Scientist: The target is cytochrome c oxidase assembly factor 7 from ray-finned fish (Actinopteri), possibly a single domain of it, and the binder is a nanobody.

Target sequence: MDGGPDVGVAQKYYDKACAGGFAPSCFNLSALYIKGAPGLDKDMALALKFALEACQLGHVWGCANASRMYKLGEGTVRDDKKAEELKNRARQLHSQQKERQLSFGE

Starting design: EVQLVESGGGLVQPGGSLTLSCAASGFNVFFGTIAWYRQAPGKKRELVAGVRLFFSKYYMDSVKGRFTISRDNAKNSVYLQMNSLRAEDTAVYYCAAARNARSPTEYWGQGTLVTVSS

Predicted structure:
């Protein structure tokens, strides 16, 4: 399936890896539902769900995207407090990743 | 290492109130999946209330409207406010946590006894 356009196969692969705790696949799955594709309708509620799963697993952009969705009311009712909490999580994760990179190359 | 320490249990009359606390270390209560379970003598452990994915709260049917789960991120603690207590609420209450919403529960506290009796 190298480079194939089968959105259904990509979606199933990302979901399995996300369920197994692989944060980048949760993020990719969120992005897929933000954009939609032939055969897969855009779904901002699912996009938020998977962004939150990525965030819980430590993905900086998962947290940042979920924050934006709460701030704009995309896939959820607008909630500036929840948006700010998720934004702070993203900053915390970014700082932790930066510290590890400076100390031990991670 | 993850530790969950419950407190606030005790003896209370029917209709009374108690607040249970769960202080966590090695585990972030805001970002994690955390819940209260209870086990009455001779019965299976049951999920009472939880927070699975940041803001999504769950309550078992028999406690809805009577129990409220909350978090204090500054104290890294989770609370269970129990109002209108009944004899059937008598149990050992456990704070429990999982790494994420899709993981099975992995971490358990020692439990705190709640007795509802006249």
């Amino acid at each position: 399936m190298d480079g194939g356009p089968d959105v259904g196969v990509a979606q199933k692969y990302y979901d399995k890896a996300c369920a197994g705790g692989f944060a980048p696949s949760c993020f990719n799955l969120s992005a897929l539902y933000i954009k939609g594709a032939p055969g897969l309708d855009k779904d901002m509620a699912l996009a938020l769900k998977f962004a939150l799963e990525a965030c819980q697993l430590g993905h900086v952009w998962g947290c940042a995207n979920a924050s934006r969705m709460y701030k704009l009311g995309e896939g959820t009712v607008r909630d500036d407090k929840k948006a700010e909490e998720l934004k702070n999580r993203a900053r915390q994760l970014h700082s932790q990743q930066k510290e590890r990179q400076l100390s031990f190359g991670e | 290492e993850v530790q969950l320490v419950e407190s606030g249990g005790g003896l209370v009359q029917p209709g009374g109130s108690l607040t249970l606390s769960c202080a966590a270390s090695g585990f972030n209560v805001f970002f994690g999946t955390i819940a209260w379970y209870r086990q009455a003598p001779g019965k299976k452990r049951e999920l009472v209330a939880g927070v699975r994915l940041f803001f999504s709260k769950y309550y078992m049917d028999s406690v809805k409207g009577r129990f409220t789960i909350s978090r204090d991120n500054a104290k890294n603690s989770v609370y269970l406010q129990m109002n209108s207590l009944r004899a059937e609420d008598t149990a050992v209450y456990y704070c429990a946590a999982a790494r994420n919403a899709r993981s099975p529960t992995e971490y358990w506290g020692q439990g705190t006894l709640v007795t509802v009796s006249s």

Numbering runs sequentially along each chain, without an antibody scheme. How does the binder sit?

Colleague: Against a mostly helical surface. In CDR1, Phe30 and Phe31 meet target Glu85 and Arg89. In CDR2, Leu53, Phe54 and Phe55 cover a patch including target Leu52, Tyr70 and Leu86. In CDR3, Arg102 pairs with target Asp15 and Glu53. All three loops touch target Gln56. The structures and the effects on binding are computed estimates, untested by experiment.

Scientist: What does the mutation F54T do?

Colleague: Binder Phe54 rests against target Leu52, Cys55, Gln56 and Leu86. With threonine, the variant ranks far worse than the starting design and has no reliable pose. A small polar side chain probably cannot cover this largely nonpolar patch.

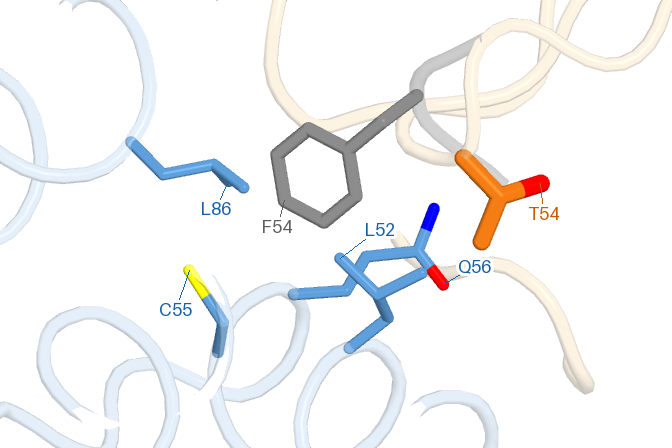
F54T is overlaid on the earlier pose near target Leu52, Cys55, Gln56 and Leu86, with the old side chain gray, the new one orange and target residues blue. Only one of the repeated predictions is pictured each time, with dashes for its possible hydrogen bonds; the description keeps to bonds found in a majority of the models.

Scientist: And L53V, next door?

Colleague: Binder Leu53 contacts target Leu52, Glu53 and Gln56. Predicted binding is greatly reduced, and the binder's placement becomes uncertain. Valine is also hydrophobic, but it is shorter and branches nearer the backbone, so reach and shape seem to matter.

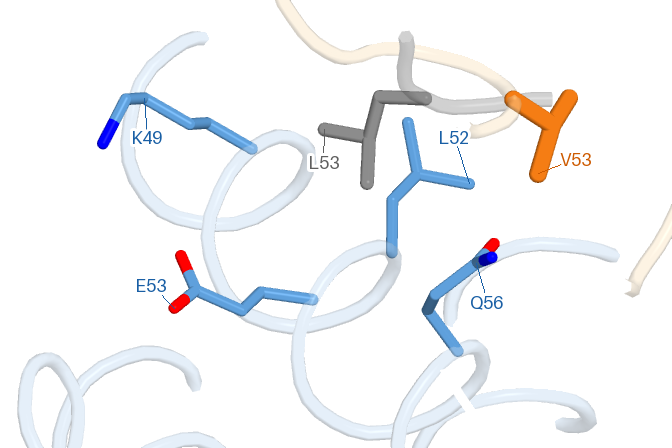
L53V is shown with target Lys49, Leu52, Glu53 and Gln56.

Scientist: What about F30S in CDR1?

Colleague: Binder Phe30 lies against target Glu85. The serine variant is far inferior by the score. Without a trustworthy pose, I can only suggest that the ring supplies contact surface or supports the loop.

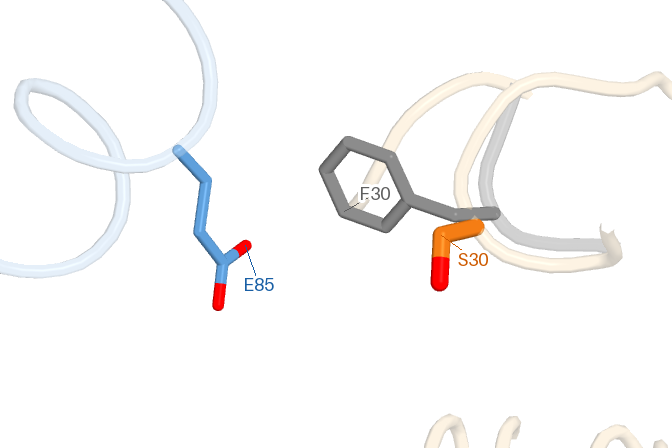
F30S is shown beside target Glu85.

Scientist: What happens when R102E reverses a charge in CDR3?

Colleague: Binder Arg102 forms salt bridges with target Asp15 and Glu53 and touches Ala19, though it also sits near the target's positive Lys49. The mutation is predicted to be strongly deleterious. No dependable pose emerges, plausibly because glutamate gives up the salt bridges and faces acids that repel it.

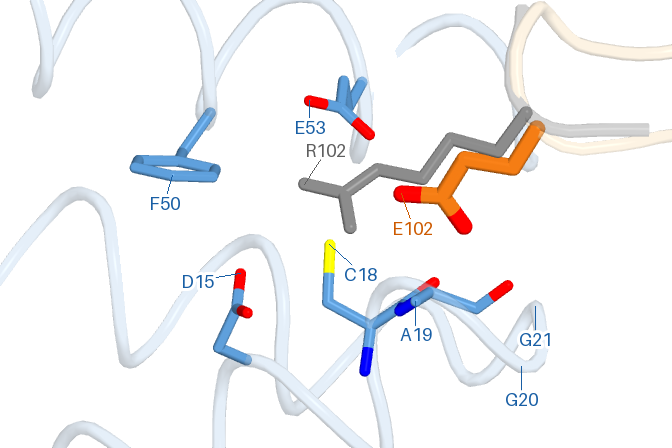
R102E is overlaid on the earlier pose near target Asp15, Ala19 and Glu53.

Scientist: How does F31Q fare?

Colleague: Binder Phe31 leans on target Arg89, while its backbone hydrogen-bonds to target Gln56. Glutamine ranks far worse, leaving the starting design as the running best. The complex cannot be modeled confidently; a flexible polar side chain may be a poor substitute for a broad ring against arginine.

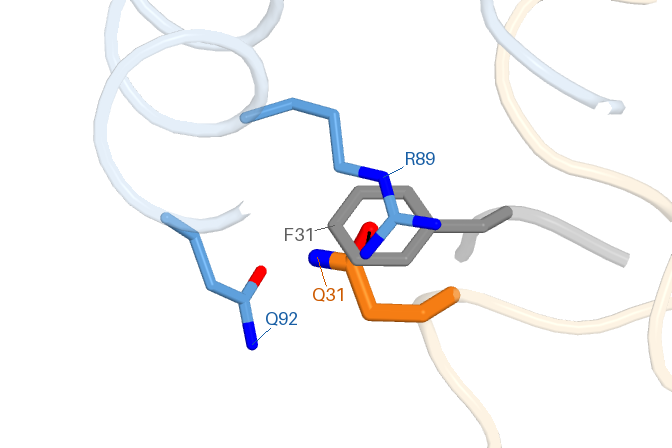
F31Q is shown with target Arg89 and Gln92.

Scientist: And A98G in CDR3?

Colleague: Binder Ala98 has no consistent target contact. Predicted binding is improved, and this variant becomes the running best. Gly98 only grazes target Gln56, but the pose shifts. Binder Phe54 gains target Tyr70 and Lys82 while leaving Cys55, and binder Phe55 reaches target Lys49. Binder Phe31 loses its hydrogen bond to target Gln56, and binder Leu53 leaves target Glu53. Glycine's backbone freedom may let the loops settle differently.

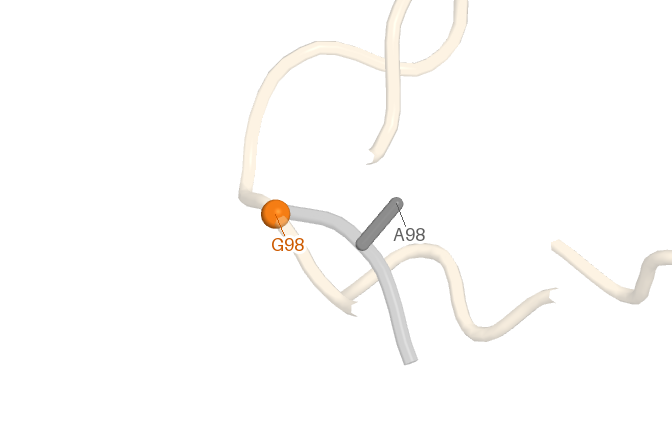
A98G is shown with no target residue close enough to draw.

Scientist: With Gly98 carried forward, what does R102W do?

Colleague: Binder Arg102 still bridges to target Asp15 and Glu53. Tryptophan is far inferior by the score and gives no credible placement. Bulk apparently cannot replace the positive charge.

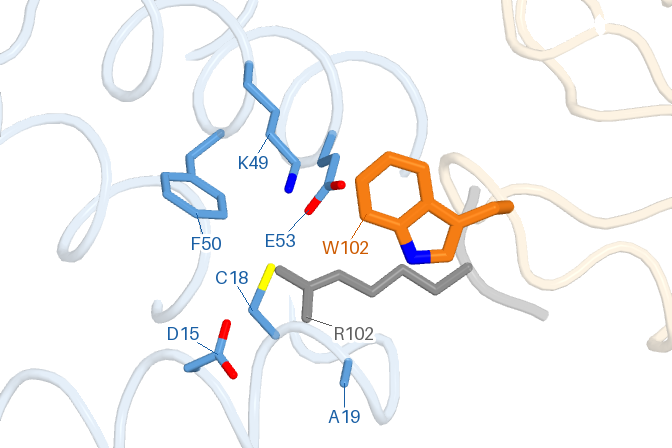
R102W is overlaid on the earlier pose near target Asp15, Ala19 and Glu53.

Scientist: And a smaller side chain, with R102V?

Colleague: This replaces the same arginine between the target's acids. Predicted binding is sharply reduced, with the pose unresolved. Valine presumably lacks both the charge and the length to engage them.

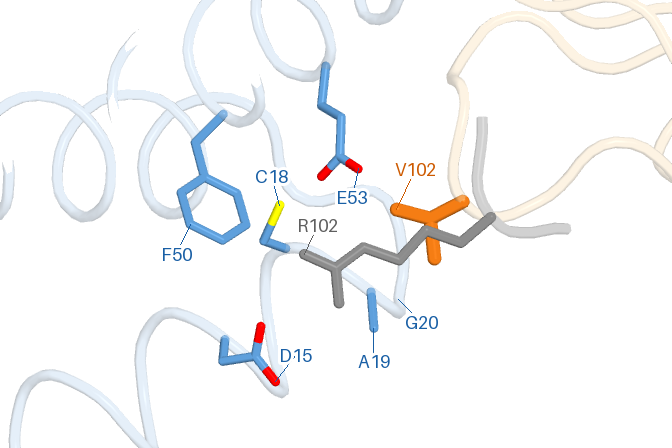
R102V is overlaid on the earlier pose near target Asp15, Ala19 and Glu53.

Scientist: What about F31W?

Colleague: In the running best, binder Phe31 contacts target Arg89. The mutation is predicted to be beneficial and is kept alongside A98G. Trp31 retains target Arg89 and adds Glu85 and Leu86, although binder Phe30 loses Glu85. The larger ring system likely covers more of this helix while staying mostly nonpolar.

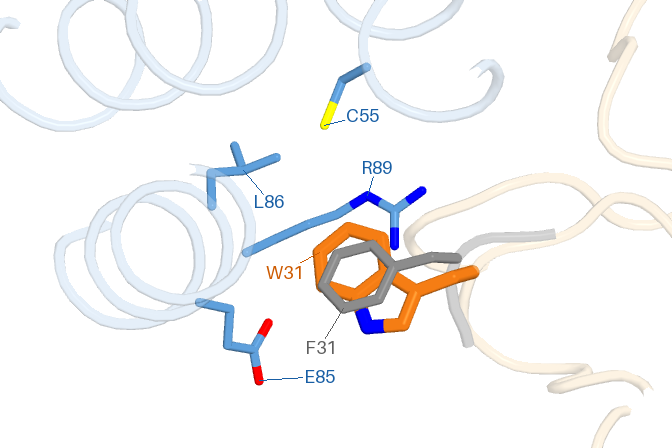
F31W is shown with target Cys55, Glu85, Leu86 and Arg89.

Scientist: How does R99Y in CDR3 compare?

Colleague: Here binder Arg99 hydrogen-bonds through its backbone to target Gln56. It also rests on target Leu57 and hydrogen-bonds to that residue's backbone. The variant ranks far worse. Tyr99 only brushes those residues, suggesting that a rigid ring suits this spot less than a flexible, positive side chain.

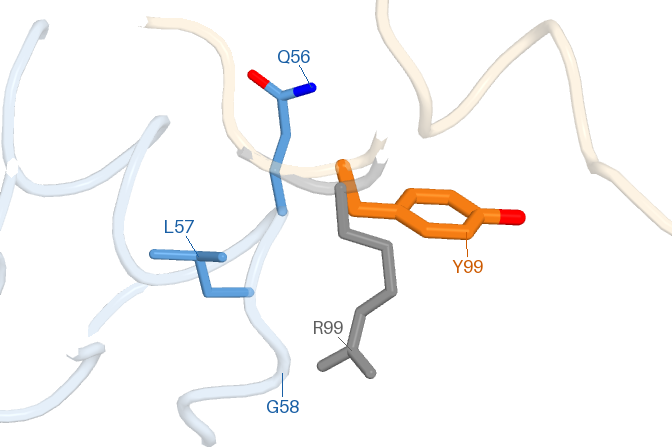
R99Y is shown with target Gln56, Leu57 and Gly58.

Scientist: What does R102I give?

Colleague: Binder Arg102 holds its salt bridges to target Asp15 and Glu53, with target Lys49 nearby. Isoleucine is predicted to be highly deleterious, and no convincing pose results. Any relief from repulsion by the lysine seems outweighed by losing the salt bridges.

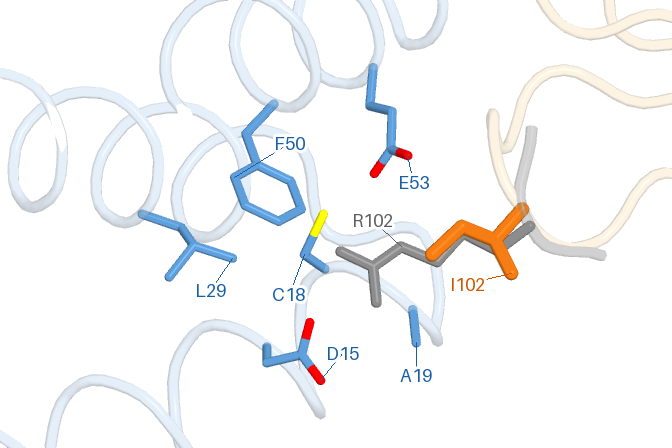
R102I is overlaid on the earlier pose near target Asp15, Ala19 and Glu53.

Scientist: And T33N in CDR1?

Colleague: Binder Thr33 hydrogen-bonds to target Gln56. The variant is superior by the score, so T33N joins A98G and F31W in the running best. Asn33 keeps that bond. Binder Trp31 gains a backbone hydrogen bond to target Gln56 but leaves Glu85 and Leu86; binder Leu53 gains target Leu52 and Glu53; binder Phe54 loses target Tyr70. The amide may hold Gln56 in a geometry that suits the neighboring contacts better.

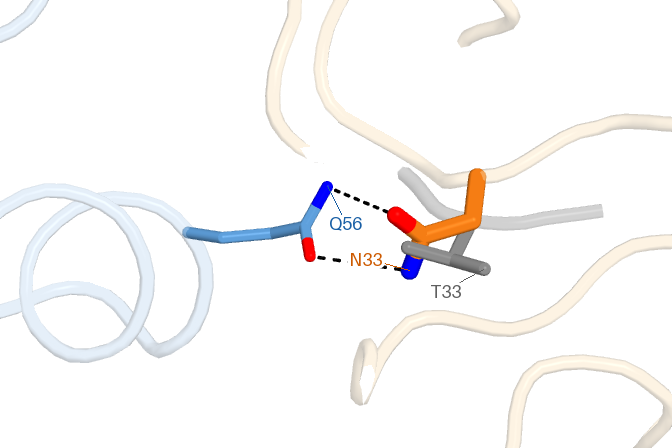
T33N is shown beside target Gln56.

Scientist: What does A101P do in CDR3?

Colleague: Binder Ala101 now makes only glancing contact with target Gln56. With proline, predicted binding is greatly reduced. Pro101 meets target Glu53, binder Trp31 regains target Glu85 and Leu86, and binder Phe54 regains target Tyr70. However, binder Leu53 and Phe54 both leave target Leu52, and Leu53 also loses target Glu53. Proline's constrained backbone may reposition the binder at the expense of CDR2's hydrophobic fit.

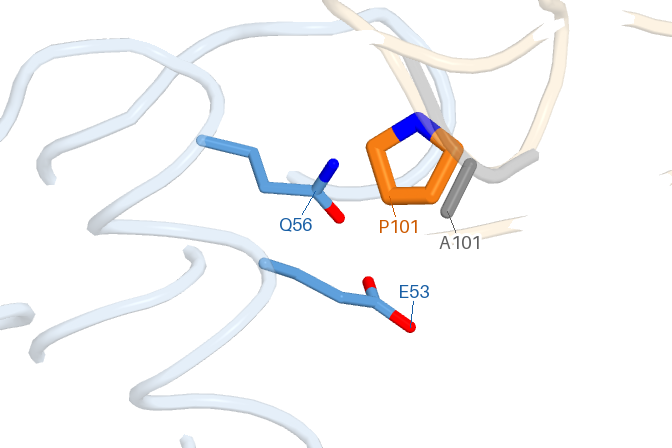
A101P is shown with target Glu53 and Gln56.

Scientist: How about L53Y?

Colleague: Binder Leu53 nestles against target Leu52, Glu53 and Gln56. Tyrosine ranks far worse and leaves the pose in doubt. Since the smaller valine also fares badly, the site appears to favor leucine's particular size and shape.

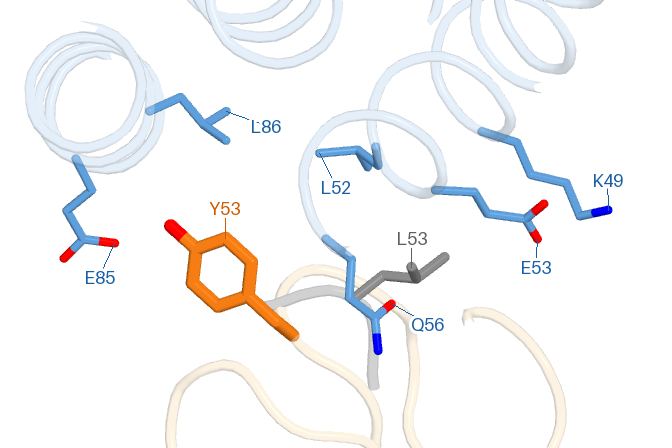
L53Y is shown with target residues including Leu52, Glu53 and Gln56.

Scientist: What if W31F restores the original residue?

Colleague: Binder Trp31 now contacts target Arg89 and Gln92, with its backbone bonded to Gln56. The reversion is inferior by the score, so tryptophan stays. Phe31 keeps those partners, but binder Leu53, Phe54 and Asn100 lose target Gln56, Arg89 and Leu57, respectively. The larger ring may help seat the other loops.

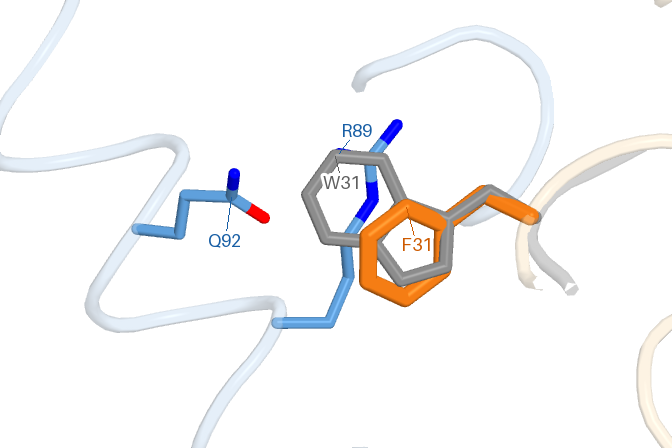
W31F is shown with target Arg89 and Gln92.

Scientist: And S103Y in CDR3?

Colleague: Binder Ser103 makes no lasting contact with the target. This mutation is predicted to be strongly deleterious. Tyr103 lies against target Ala19 and Gly20 and hydrogen-bonds to their backbones, and binder Trp31 gains target Glu85. Meanwhile, binder Asn100 loses its hydrogen bond to the target's Ala19 backbone and its contact with Leu57. Tyrosine may be displacing interactions worth more than those it adds.

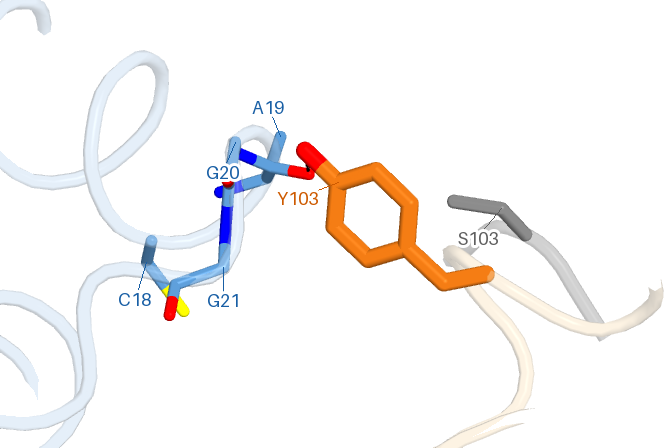
S103Y is shown with target Cys18, Ala19, Gly20 and Gly21.

Scientist: What happens with R102Y?

Colleague: Binder Arg102 remains paired with target Asp15 and Glu53, alongside Ala19. The variant ranks far worse and cannot be placed reliably. Tyrosine can donate a hydrogen bond, but like the other replacements here it lacks the positive charge these acids seem to need.

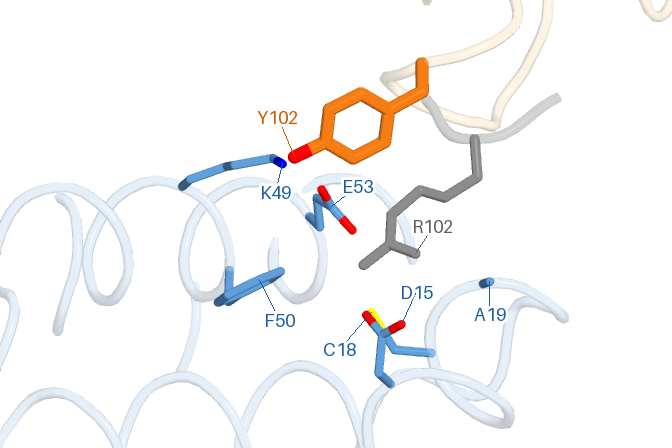
R102Y is overlaid on the earlier pose near target Asp15, Ala19 and Glu53.

Scientist: And R99K?

Colleague: In the running best, binder Arg99 only skims target Gln56 and Leu57. Predicted binding is essentially unchanged, and arginine stays. Lys99 touches the same residues just as lightly. Unlike tyrosine, lysine preserves charge and flexibility, which may be why it is tolerated.

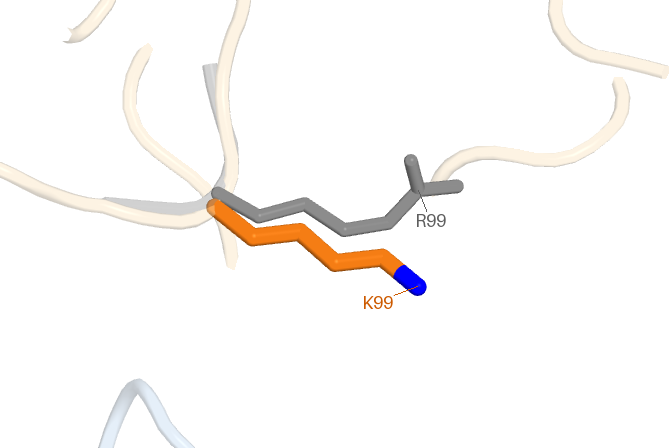
R99K is shown with no target residue near enough to draw.

Scientist: What does W31Y do?

Colleague: Binder Trp31 lies along target Arg89 and Gln92 and keeps its backbone bond to Gln56. Tyrosine is far inferior by the score, with no well-defined pose. Phenylalanine costs less, so the added hydroxyl may be unwelcome, though there are no reliable contacts to explain why.

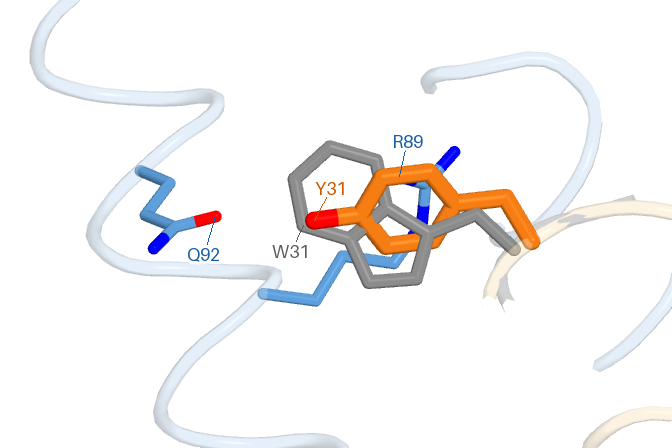
W31Y is overlaid on the earlier pose near target Arg89 and Gln92.

Scientist: Which design is best overall?

Colleague: The one combining F31W, T33N and A98G. It ranks far better than the start, and its interface is predicted with confidence.

Final design: EVQLVESGGGLVQPGGSLTLSCAASGFNVFWGNIAWYRQAPGKKRELVAGVRLFFSKYYMDSVKGRFTISRDNAKNSVYLQMNSLRAEDTAVYYCAAGRNARSPTEYWGQGTLVTVSS

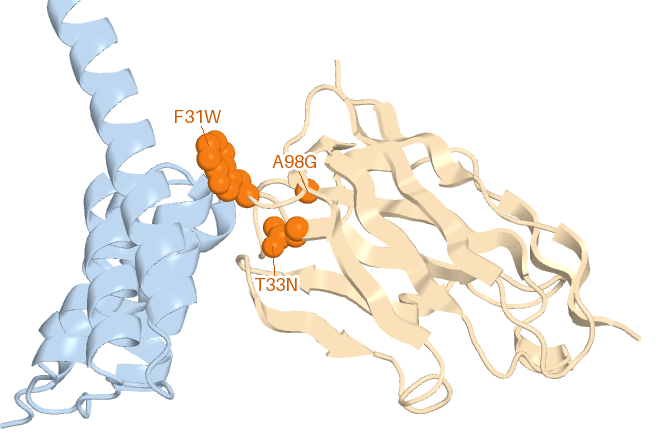
The final complex shows the target in pale blue and the binder in pale orange, with side chains that differ from the start as orange spheres.

Scientist: So what does this target want from a binder?

Colleague: The predictions favor a hydrophobic CDR2, with Leu53 against target Leu52, Phe54 spanning target Leu52, Cys55 and Leu86, and Phe55, which no variant tests, against target Tyr70, Lys82 and Leu86. In CDR1 they favor tryptophan at 31 against target Arg89 and Gln92, with its backbone and Asn33 hydrogen-bonding to target Gln56. In CDR3 they favor Arg102 between target Asp15 and Glu53, Asn100 left free to reach target Ala19 and Leu57, glycine at 98, and arginine or lysine at 99.

On the binder, they disfavor neutral or acidic replacements at 102, small polar residues at 30 or 54, valine or tyrosine at 53, glutamine or tyrosine at 31, and tyrosine at 99. They also disfavor proline at 101 and tyrosine at 103, whose new contacts come with the loss of existing ones.